# Editing an antibody against the sulfur carrier ThiS

The binder covered a patch of short strands and connecting loops on ThiS, a small bacterial protein of thiamine biosynthesis. This surface mixed hydrophobic side chains with acidic and basic ones, and both chains of the antibody Fv reached it.

Target sequence: MVKIIVNGESRELEDEINIVSLMETLGYEKDVGAVAVNMTFVPSAKYEEKMIKEGDEVEILAPVCGG

Starting design: VH: EVQLVESGGGLVQPGGSLRLSCAASGFTLDDYRMHWVRQAPGKGLEWVAYIRANVDFIDYADSVKGRFTISADTSKNTAYLQMNSLRAEDTAVYYCARTEDKLSPDGLILNWYWGQGTLVTVSS VL: DIQMTQSPSSLSASVGDRVTITCRASQDIDEALAWYQQKPGKAPKLLIYSADTLQSGVPSRFSGSGSGTDFTLTISSLQPEDFATYYCQQLESPPFTFGQGTKVEIK

Computed backbone of the complex, before any changes:
């Protein structure tokens, strides 16, 4: 189990996942918007390689899919 | 206006304990990361701990794990650092700091707000 | 833990010189790097975050670059008020470690 913060709310994941998978899991559109992890901006080109791990604080600004 | 005021520093013997306070004003403490950062005389900066009280996220530097405890009292808008089993190498000015980050489509805005620091001296 | 190593530990330069300070992370931290300026008796001042983003109110002679493990702070034309110690800090993951600092002295 991996505990993180997303947009100020606690979340639990089964394992570490990248930003693309996190956004899919949470229902966000992944190619539009912006992401920061722990006080650092993450460029969209880095979403697939950036792994989210225990204790990370993630901010996501993106439209919600299927809205 | 954002203000952070540290207190509780002083002289303490090795093995002793001391509790630092960081009184916050101009914002609600539980909405932000609160850090302790220390600097030994003539030395560099060392990050010590942080807390995000609204979600109970806490972490520590290895050098203080098991000896220091960070906490917050949101009703008093104050963060604390309880320091136990103090050693000479813990002698430093201790800064309380708040970080704020705001994400927009154009990027991230990051701000650090610092207190004035409080001196802790651990000496026989 | 991620260790941050700065080079040089100190330097002397004249007003108008271009100054370069480097910071190396012990592991890949992507763009999660901040630079600080600290003058004696004062708290640190954030100059740059996310490797290359200039903080509001910081003069444009300061710039940052790098990604992964190697990062650079550049002062394009050193001014008398730039006499200070500079620190990098990784913000990838706790503990958010600082480099050991670089003291810049004006000749």
């Amino acid at each position: 189990m991996v505990k993180i913060i997303v947009n100020g709310e606690s979340r639990e994941l089964e394992d570490e996942i990248n930003i693309v998978s996190l956004m899919e899991t949470l229902g966000y559109e992944k190619d539009v918007g912006a992401v920061a992890v722990n006080m650092t901006f993450v460029p969209s080109a880095k979403y697939e390689e950036k792994m989210i791990k225990e204790g990370d604080e993630v901010e996501i600004l993106a439209p919600v899919c299927g809205g | 206006e954002v203000q952070l005021v540290e207190s509780g520093g002083g002289l303490v013997q090795p093995g002793g304990s001391l509790r630092l306070s960081c009184a916050a004003s101009g914002f609600t403490l539980d909405d932000y990361r609160m850090h302790w950062v220390r600097q030994a005389p003539g030395k560099g900066l060392e990050w010590v701990a942080y807390i995000r009280a609204n979600v109970d996220f806490i972490d520590y530097a290895d050098s203080v794990k098991g000896r220091f405890t960070i906490s917050a009292d949101t009703s008093k808008n104050t963060a604390y650092l309880q320091m136990n089993s103090l050693r000479a190498e813990d002698t430093a000015v201790y800064y309380c700091a708040r970080t704020e980050d705001k994400l927009s489509p154009d990027g991230l805005i990051l701000n650090w707000y610092w207190g004035q620091g409080t001196l802790v001296t651990v000496s026989s | 833990d991620i260790q941050m190593t700065q080079s040089p530990s100190s330097l002397s330069a004249s007003v108008g010189d271009r100054v370069t300070i480097t910071c190396r992370a012990s592991q890949d931290i992507d763009e999660a790097l901040a630079w600080y300026q600290q003058k004696p008796g004062k708290a640190p001042k954030l100059l740059i975050y996310s490797a290359d983003t200039l903080q509001s109110g910081v003069p444009s002679r300061f710039s940052g670059s790098g990604s992964g493990t190697d990062f650079t702070l550049t002062i394009s034309s050193l001014q008398p008020e730039d006499f200070a110690t500079y620190y990098c800090q990784q913000l990838e993951s706790p503990p958010f470690t600082f480099g050991q600092g670089t003291k810049v002295e004006i000749k």

Residues are numbered sequentially along each chain, not by an antibody numbering scheme. All structures and effects on binding described here were computational predictions, not measurements. Each step edited the baseline, meaning the best design up to that point, and was compared with it.

At the start, the target's Met39 lay among side chains from both antibody chains. Heavy-chain Arg33 and Arg52 formed salt bridges with the target's Glu57, while heavy-chain Leu103 rested on neighbouring strands.

## Step 1: heavy-chain Y50H + light-chain S93D

Y50H + S93D was predicted to be tolerated, and the baseline stayed. Heavy-chain Tyr50 in CDR-H2 had only grazed the target's Glu57, and histidine made no lasting contact. In CDR-L3, light-chain Asp93 gained a salt bridge to the target's Lys53 but also approached its Asp56, so attraction and repulsion may have cancelled.

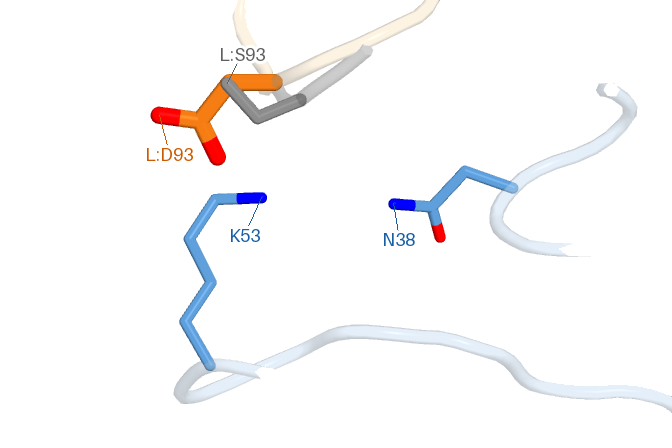
Light-chain S93D is shown with the old side chain in gray, the new one in orange and the target's Asn38 and Lys53 in blue. Dashes in these pictures mark polar contacts in a single prediction; only those that persist from model to model count as bonds in the text.

## Step 2: heavy-chain T99N + L103Q + light-chain L91F

T99N + L103Q + L91F underperformed in silico and was dropped. Heavy-chain Asn99 and light-chain Phe91 still touched the target's Met39. The bigger change was in CDR-H3, where Leu103 had covered the target's Ala34, Val35, Phe41, Glu59, Ile60 and Leu61. Glutamine stayed against Leu61 and hydrogen-bonded to the target's Asn7 and Ile60 backbone. Lost hydrophobic burial was a plausible cause, though these edits were not separated.

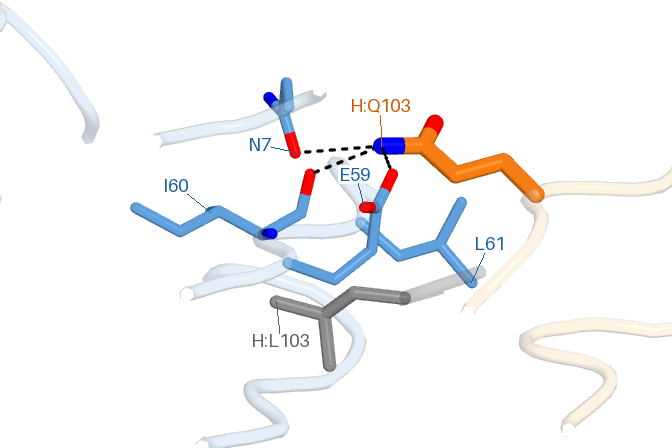
Heavy-chain L103Q appears near the target's Asn7, Glu59, Ile60 and Leu61, with the old binder overlaid on the new pose.

## Step 3: heavy-chain D101I

D101I left computed binding about level and was not kept. Isoleucine at this CDR-H3 position lay against the target's Met39 and Glu59, where aspartate had merely brushed Met39. Meanwhile, heavy-chain Arg33 lost Met39, and light-chain Ser50 lost its hydrogen bond to the target's Phe41 backbone, perhaps offsetting the gain.

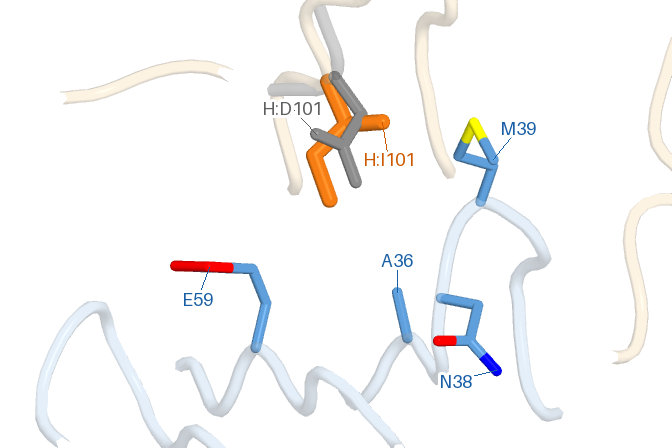
Heavy-chain D101I is shown with the target's Ala36, Asn38, Met39 and Glu59.

## Step 4: heavy-chain R52K + L108Y

R52K + L108Y was predicted to be tolerated, without displacing the baseline. Lysine in CDR-H2 preserved the salt bridge to the target's Glu57. Tyrosine in CDR-H3 covered the target's Ala36, Met39, Thr40 and Phe41 as leucine had, adding a hydrogen bond to the Met39 backbone. Both replacements apparently did the old job.

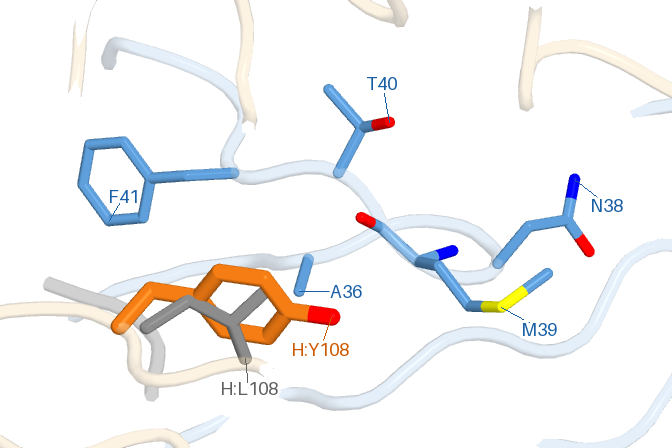
Heavy-chain L108Y is shown beside the target's Ala36 and Asn38 through Phe41.

## Step 5: heavy-chain F57S + P105K

F57S + P105K performed much like the baseline in silico and was set aside. Phe57 in CDR-H2 had rested on the target's Ile4, Ile5, Gly55 and Glu57, whereas serine offered only a hydrogen bond to Glu57. Lys105 in CDR-H3 kept little of proline's contact with the target's Leu61. The contacts did not explain why these losses cost so little.

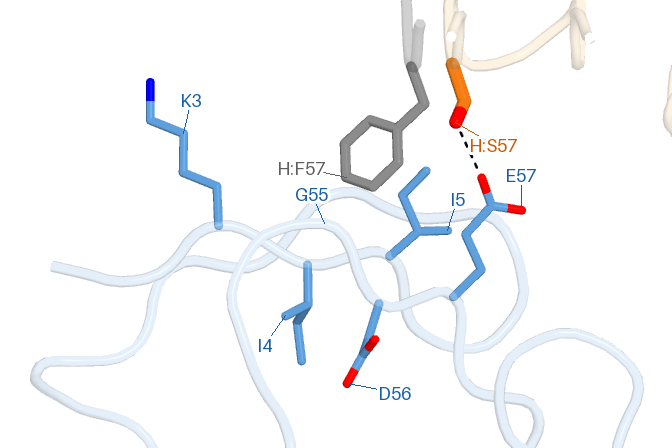
Heavy-chain F57S is shown with the target's Lys3 through Ile5 and Gly55 through Glu57.

## Step 6: heavy-chain R33N + L108R + light-chain S93V

With R33N + L108R + S93V, computed binding went down sharply, and the edits were discarded. The complex could not be placed reliably, leaving only the old contacts to reason from. Heavy-chain Arg33 in CDR-H1 had engaged the target's Met39 and Glu57, and Leu108 had occupied a largely nonpolar patch. Removing a salt bridge or burying a new charge could each have hurt. Light-chain Ser93 had been peripheral, but no edit could be singled out.

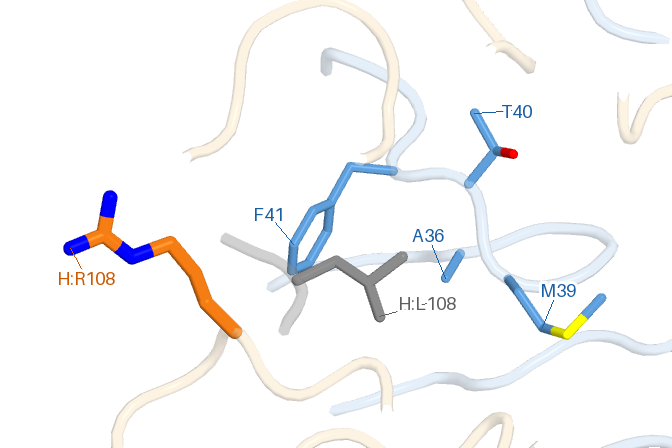
Heavy-chain L108R is drawn with the target's Ala36, Met39, Thr40 and Phe41.

## Step 7: heavy-chain P105Y + light-chain A32G

P105Y + A32G outperformed the baseline in silico and replaced it. Heavy-chain Tyr105 kept contact with the target's Leu61 and reached Gly33, whose lack of a side chain leaves room for a ring. In CDR-L1, Gly32 largely gave up alanine's contact with the target's Thr40, while the backbone of light-chain Leu91 gained hydrogen bonds to the target's Met39 and Thr40. Broader coverage, a closer light-chain approach or both may have helped.

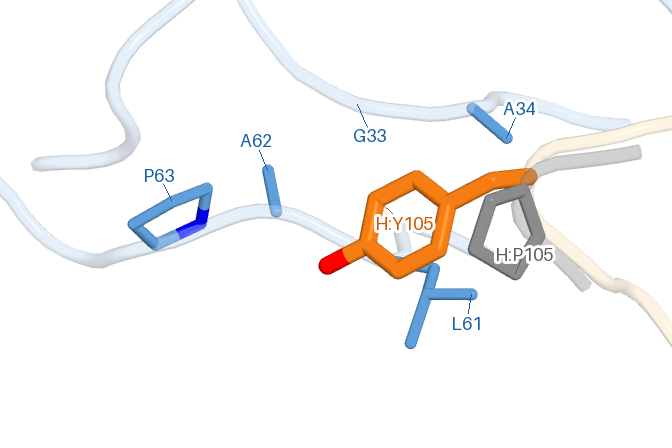
Heavy-chain P105Y is shown with the target's Gly33, Ala34, Leu61, Ala62 and Pro63.

## Step 8: heavy-chain F57W

F57W was predicted to be advantageous and was carried forward. Tryptophan retained phenylalanine's contacts with the target's Ile5, Gly55 and Glu57, extended over Lys3 and Ile4, and hydrogen-bonded to the Gly55 backbone. Heavy-chain Tyr50 also gained a hydrogen bond to the target's Glu57. Since serine had been tolerated in step 5, a ring seemed optional here, although the larger indole apparently made better use of the surface.

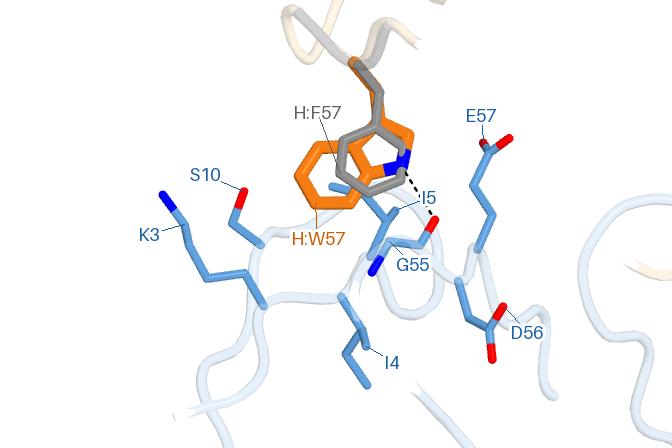
Heavy-chain F57W is shown among the target's Lys3 through Ile5, Ser10 and Gly55 through Glu57.

## Step 9: heavy-chain R52Y

Computed binding went down with R52Y, which was rejected. Tyrosine touched the target's Glu57 but could not replace arginine's salt bridge, and heavy-chain Tyr50 lost its hold on that glutamate too. Together with the tolerated lysine of step 4, this suggested that positive charge mattered at heavy-chain position 52.

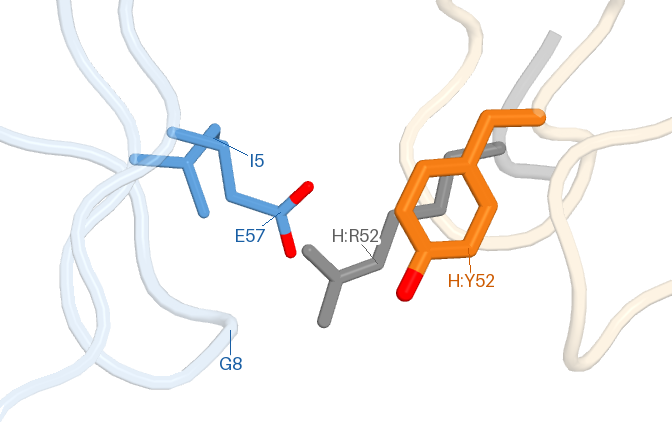
Heavy-chain R52Y is shown with the target's Ile5, Gly8 and Glu57.

## Step 10: light-chain L91I

L91I was predicted to be damaging, so leucine stayed. Isoleucine in CDR-L3 still touched the target's Met39 and kept the backbone hydrogen bond to Thr40, but the backbone-to-backbone bond with Met39 disappeared. Because isoleucine branches nearer the main chain, it may have disturbed that close approach.

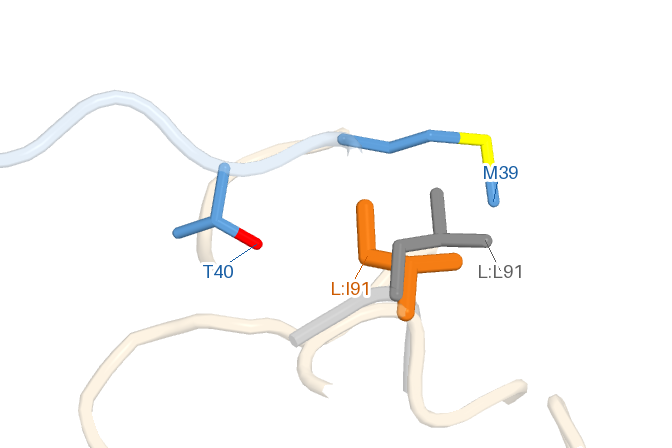
Light-chain L91I is shown against the target's Met39 and Thr40.

## Step 11: heavy-chain G107D + light-chain D28Q + P94A

G107D + D28Q + P94A underperformed badly in silico and was abandoned. Heavy-chain Gly107 had skimmed the target's Phe41, light-chain Pro94 had skimmed its Asn38, and light-chain Asp28 had sat near its similarly charged Glu49. None of the replacements held a contact. Heavy-chain Trp57, Leu103 and Tyr105 also lost interactions. These changes hardly explained so large a drop, though replacing glycine or proline may have reshaped a loop.

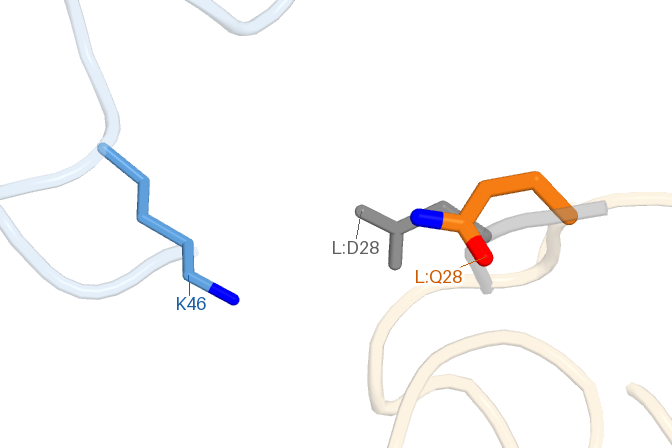
Light-chain D28Q is shown with the target's Lys46.

## Step 12: heavy-chain L103R

L103R was predicted to be severely damaging and was not retained. Leucine had nestled among the target's Ala34 through Ala36, Phe41 and Glu59 through Leu61, whereas arginine made no stable contact. Despite the nearby glutamate, this mostly hydrophobic site seemed unable to accommodate a long, charged side chain, consistent with the glutamine result in step 2.

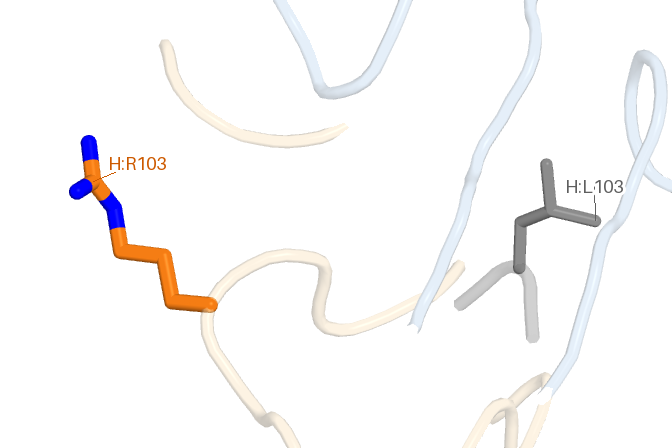
Heavy-chain L103R is shown with the old binder overlaid on the new pose and no target residue near enough to draw.

## Step 13: heavy-chain Y50K + R52Y + Y105L

Y50K + R52Y + Y105L lowered computed binding, leaving the baseline in place. Lys50 formed a salt bridge to the target's Glu57, while Tyr52 gave one up. Leu105 kept the target's Gly33 and Leu61 but lost Ala62 and Pro63. R52Y had already underperformed alone, so the other edits could not be blamed, but they failed to rescue it.

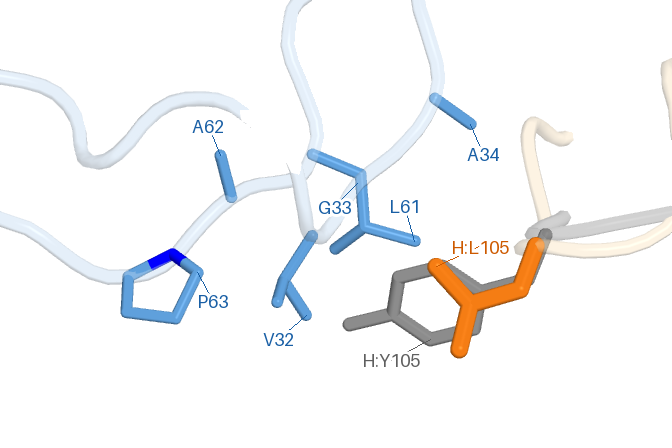
Heavy-chain Y105L is shown with the target's Val32 through Ala34 and Leu61 through Pro63.

## Step 14: heavy-chain L103I

L103I was predicted to be tolerated, and the baseline kept leucine. Isoleucine lost the target's Ile60 and Leu61 but remained against Ala34 through Ala36, Phe41 and Glu59. Here, unlike at light-chain position 91, hydrophobic character seemed to matter more than branching.

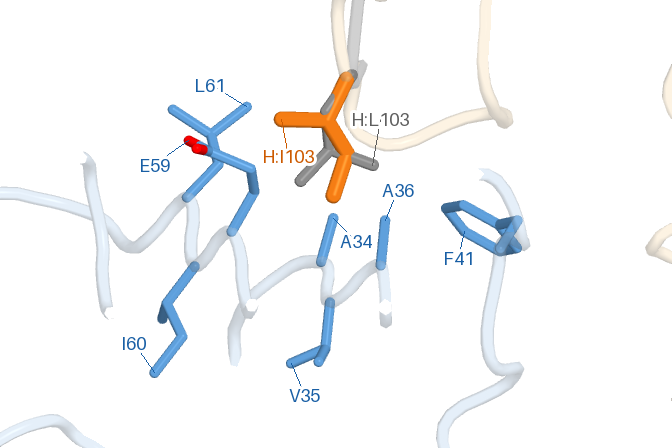
Heavy-chain L103I is shown among the target's Ala34 through Ala36, Phe41 and Glu59 through Leu61.

## Step 15: light-chain S93R + F96Y

S93R + F96Y barely moved computed binding and was not adopted. Arg93 bridged to the target's Asp56 and hydrogen-bonded to its Met51 backbone, but approached its positive Lys50 and Lys53. Light-chain Glu92 lost its bridge to Lys53. As in step 1, a charge here met both partners and opponents. Tyr96, also in CDR-L3, preserved phenylalanine's contacts with the target's Asn38 and Met39.

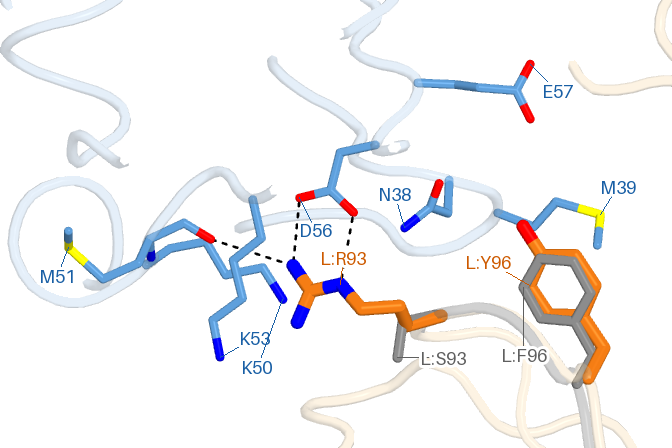
Light-chain S93R + F96Y is shown with the target's Asn38, Met39, Lys50, Met51, Lys53, Asp56 and Glu57.

## Step 16: light-chain E31N + P94R + F96Y

Computed binding went up with E31N + P94R + F96Y, which became the baseline. In CDR-L1, Asn31 replaced glutamate's glancing contacts with a hydrogen bond to the target's Phe41 backbone. Arg94 reached beyond proline to the target's Gly55 backbone and formed a salt bridge with Glu57, although heavy-chain Trp57 lost its own bond to Gly55. Tyr96 stayed on the target's Met39. The new polar contacts were the likelier source of the gain, but no edit was tested alone.

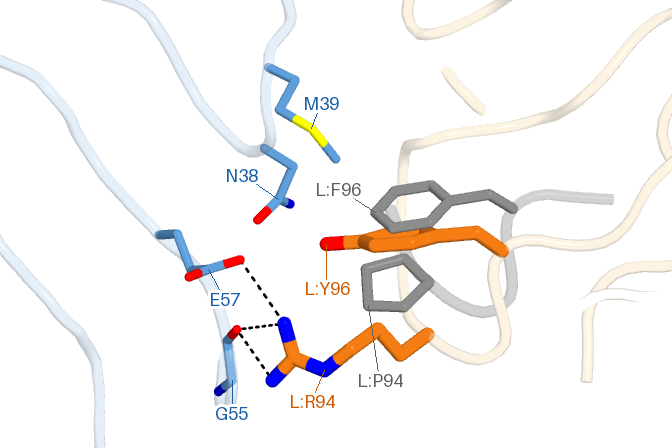
Light-chain F96Y + P94R is shown with the target's Asn38, Met39, Gly55 and Glu57.

## The resulting design

The best design carried heavy-chain F57W + P105Y and light-chain E31N + A32G + P94R + F96Y. It far outperformed the starting antibody in silico, with a confidently predicted interface.

Final design: VH: EVQLVESGGGLVQPGGSLRLSCAASGFTLDDYRMHWVRQAPGKGLEWVAYIRANVDWIDYADSVKGRFTISADTSKNTAYLQMNSLRAEDTAVYYCARTEDKLSYDGLILNWYWGQGTLVTVSS VL: DIQMTQSPSSLSASVGDRVTITCRASQDIDNGLAWYQQKPGKAPKLLIYSADTLQSGVPSRFSGSGSGTDFTLTISSLQPEDFATYYCQQLESRPYTFGQGTKVEIK

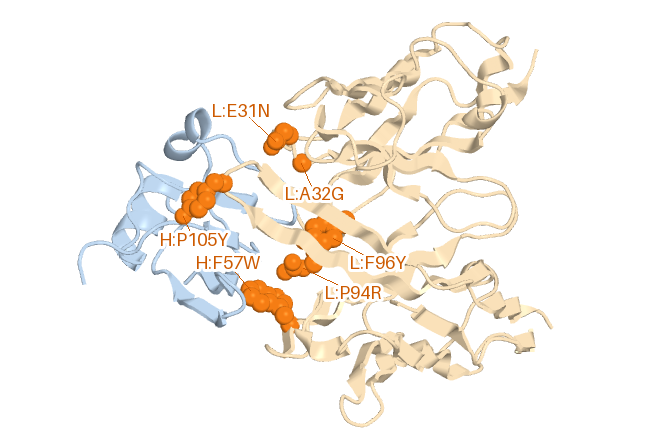
The whole final complex shows the target in pale blue, the binder in pale orange and the side chains changed from the start as orange spheres.

## What ThiS asked of a binder

The predictions favored a medium-sized aliphatic side chain, leucine or isoleucine, at heavy-chain position 103, facing the target's Ala34, Val35 and Phe41. Around the target's Met39, they favored largely nonpolar cover, including leucine or tyrosine at heavy-chain position 108 and leucine at light-chain position 91.

The target's Glu57 was best met by positive charge, notably at heavy-chain position 52, joined in the best design by heavy-chain Arg33 and light-chain Arg94. Tryptophan at heavy-chain position 57 suited the target's Lys3-to-Ile5 strand. Heavy-chain Tyr105 with light-chain Gly32, and light-chain Asn31 with Arg94 and Tyr96, were favored as groups.

The predictions argued against arginine, and probably glutamine, at heavy-chain position 103, tyrosine at heavy-chain position 52 and isoleucine at light-chain position 91. Charge at light-chain position 93 brought no evident gain. Combinations that replaced heavy-chain Arg33 and Leu108, or heavy-chain Gly107, had the kind of steep computed losses that call for caution, even without a single edit to blame.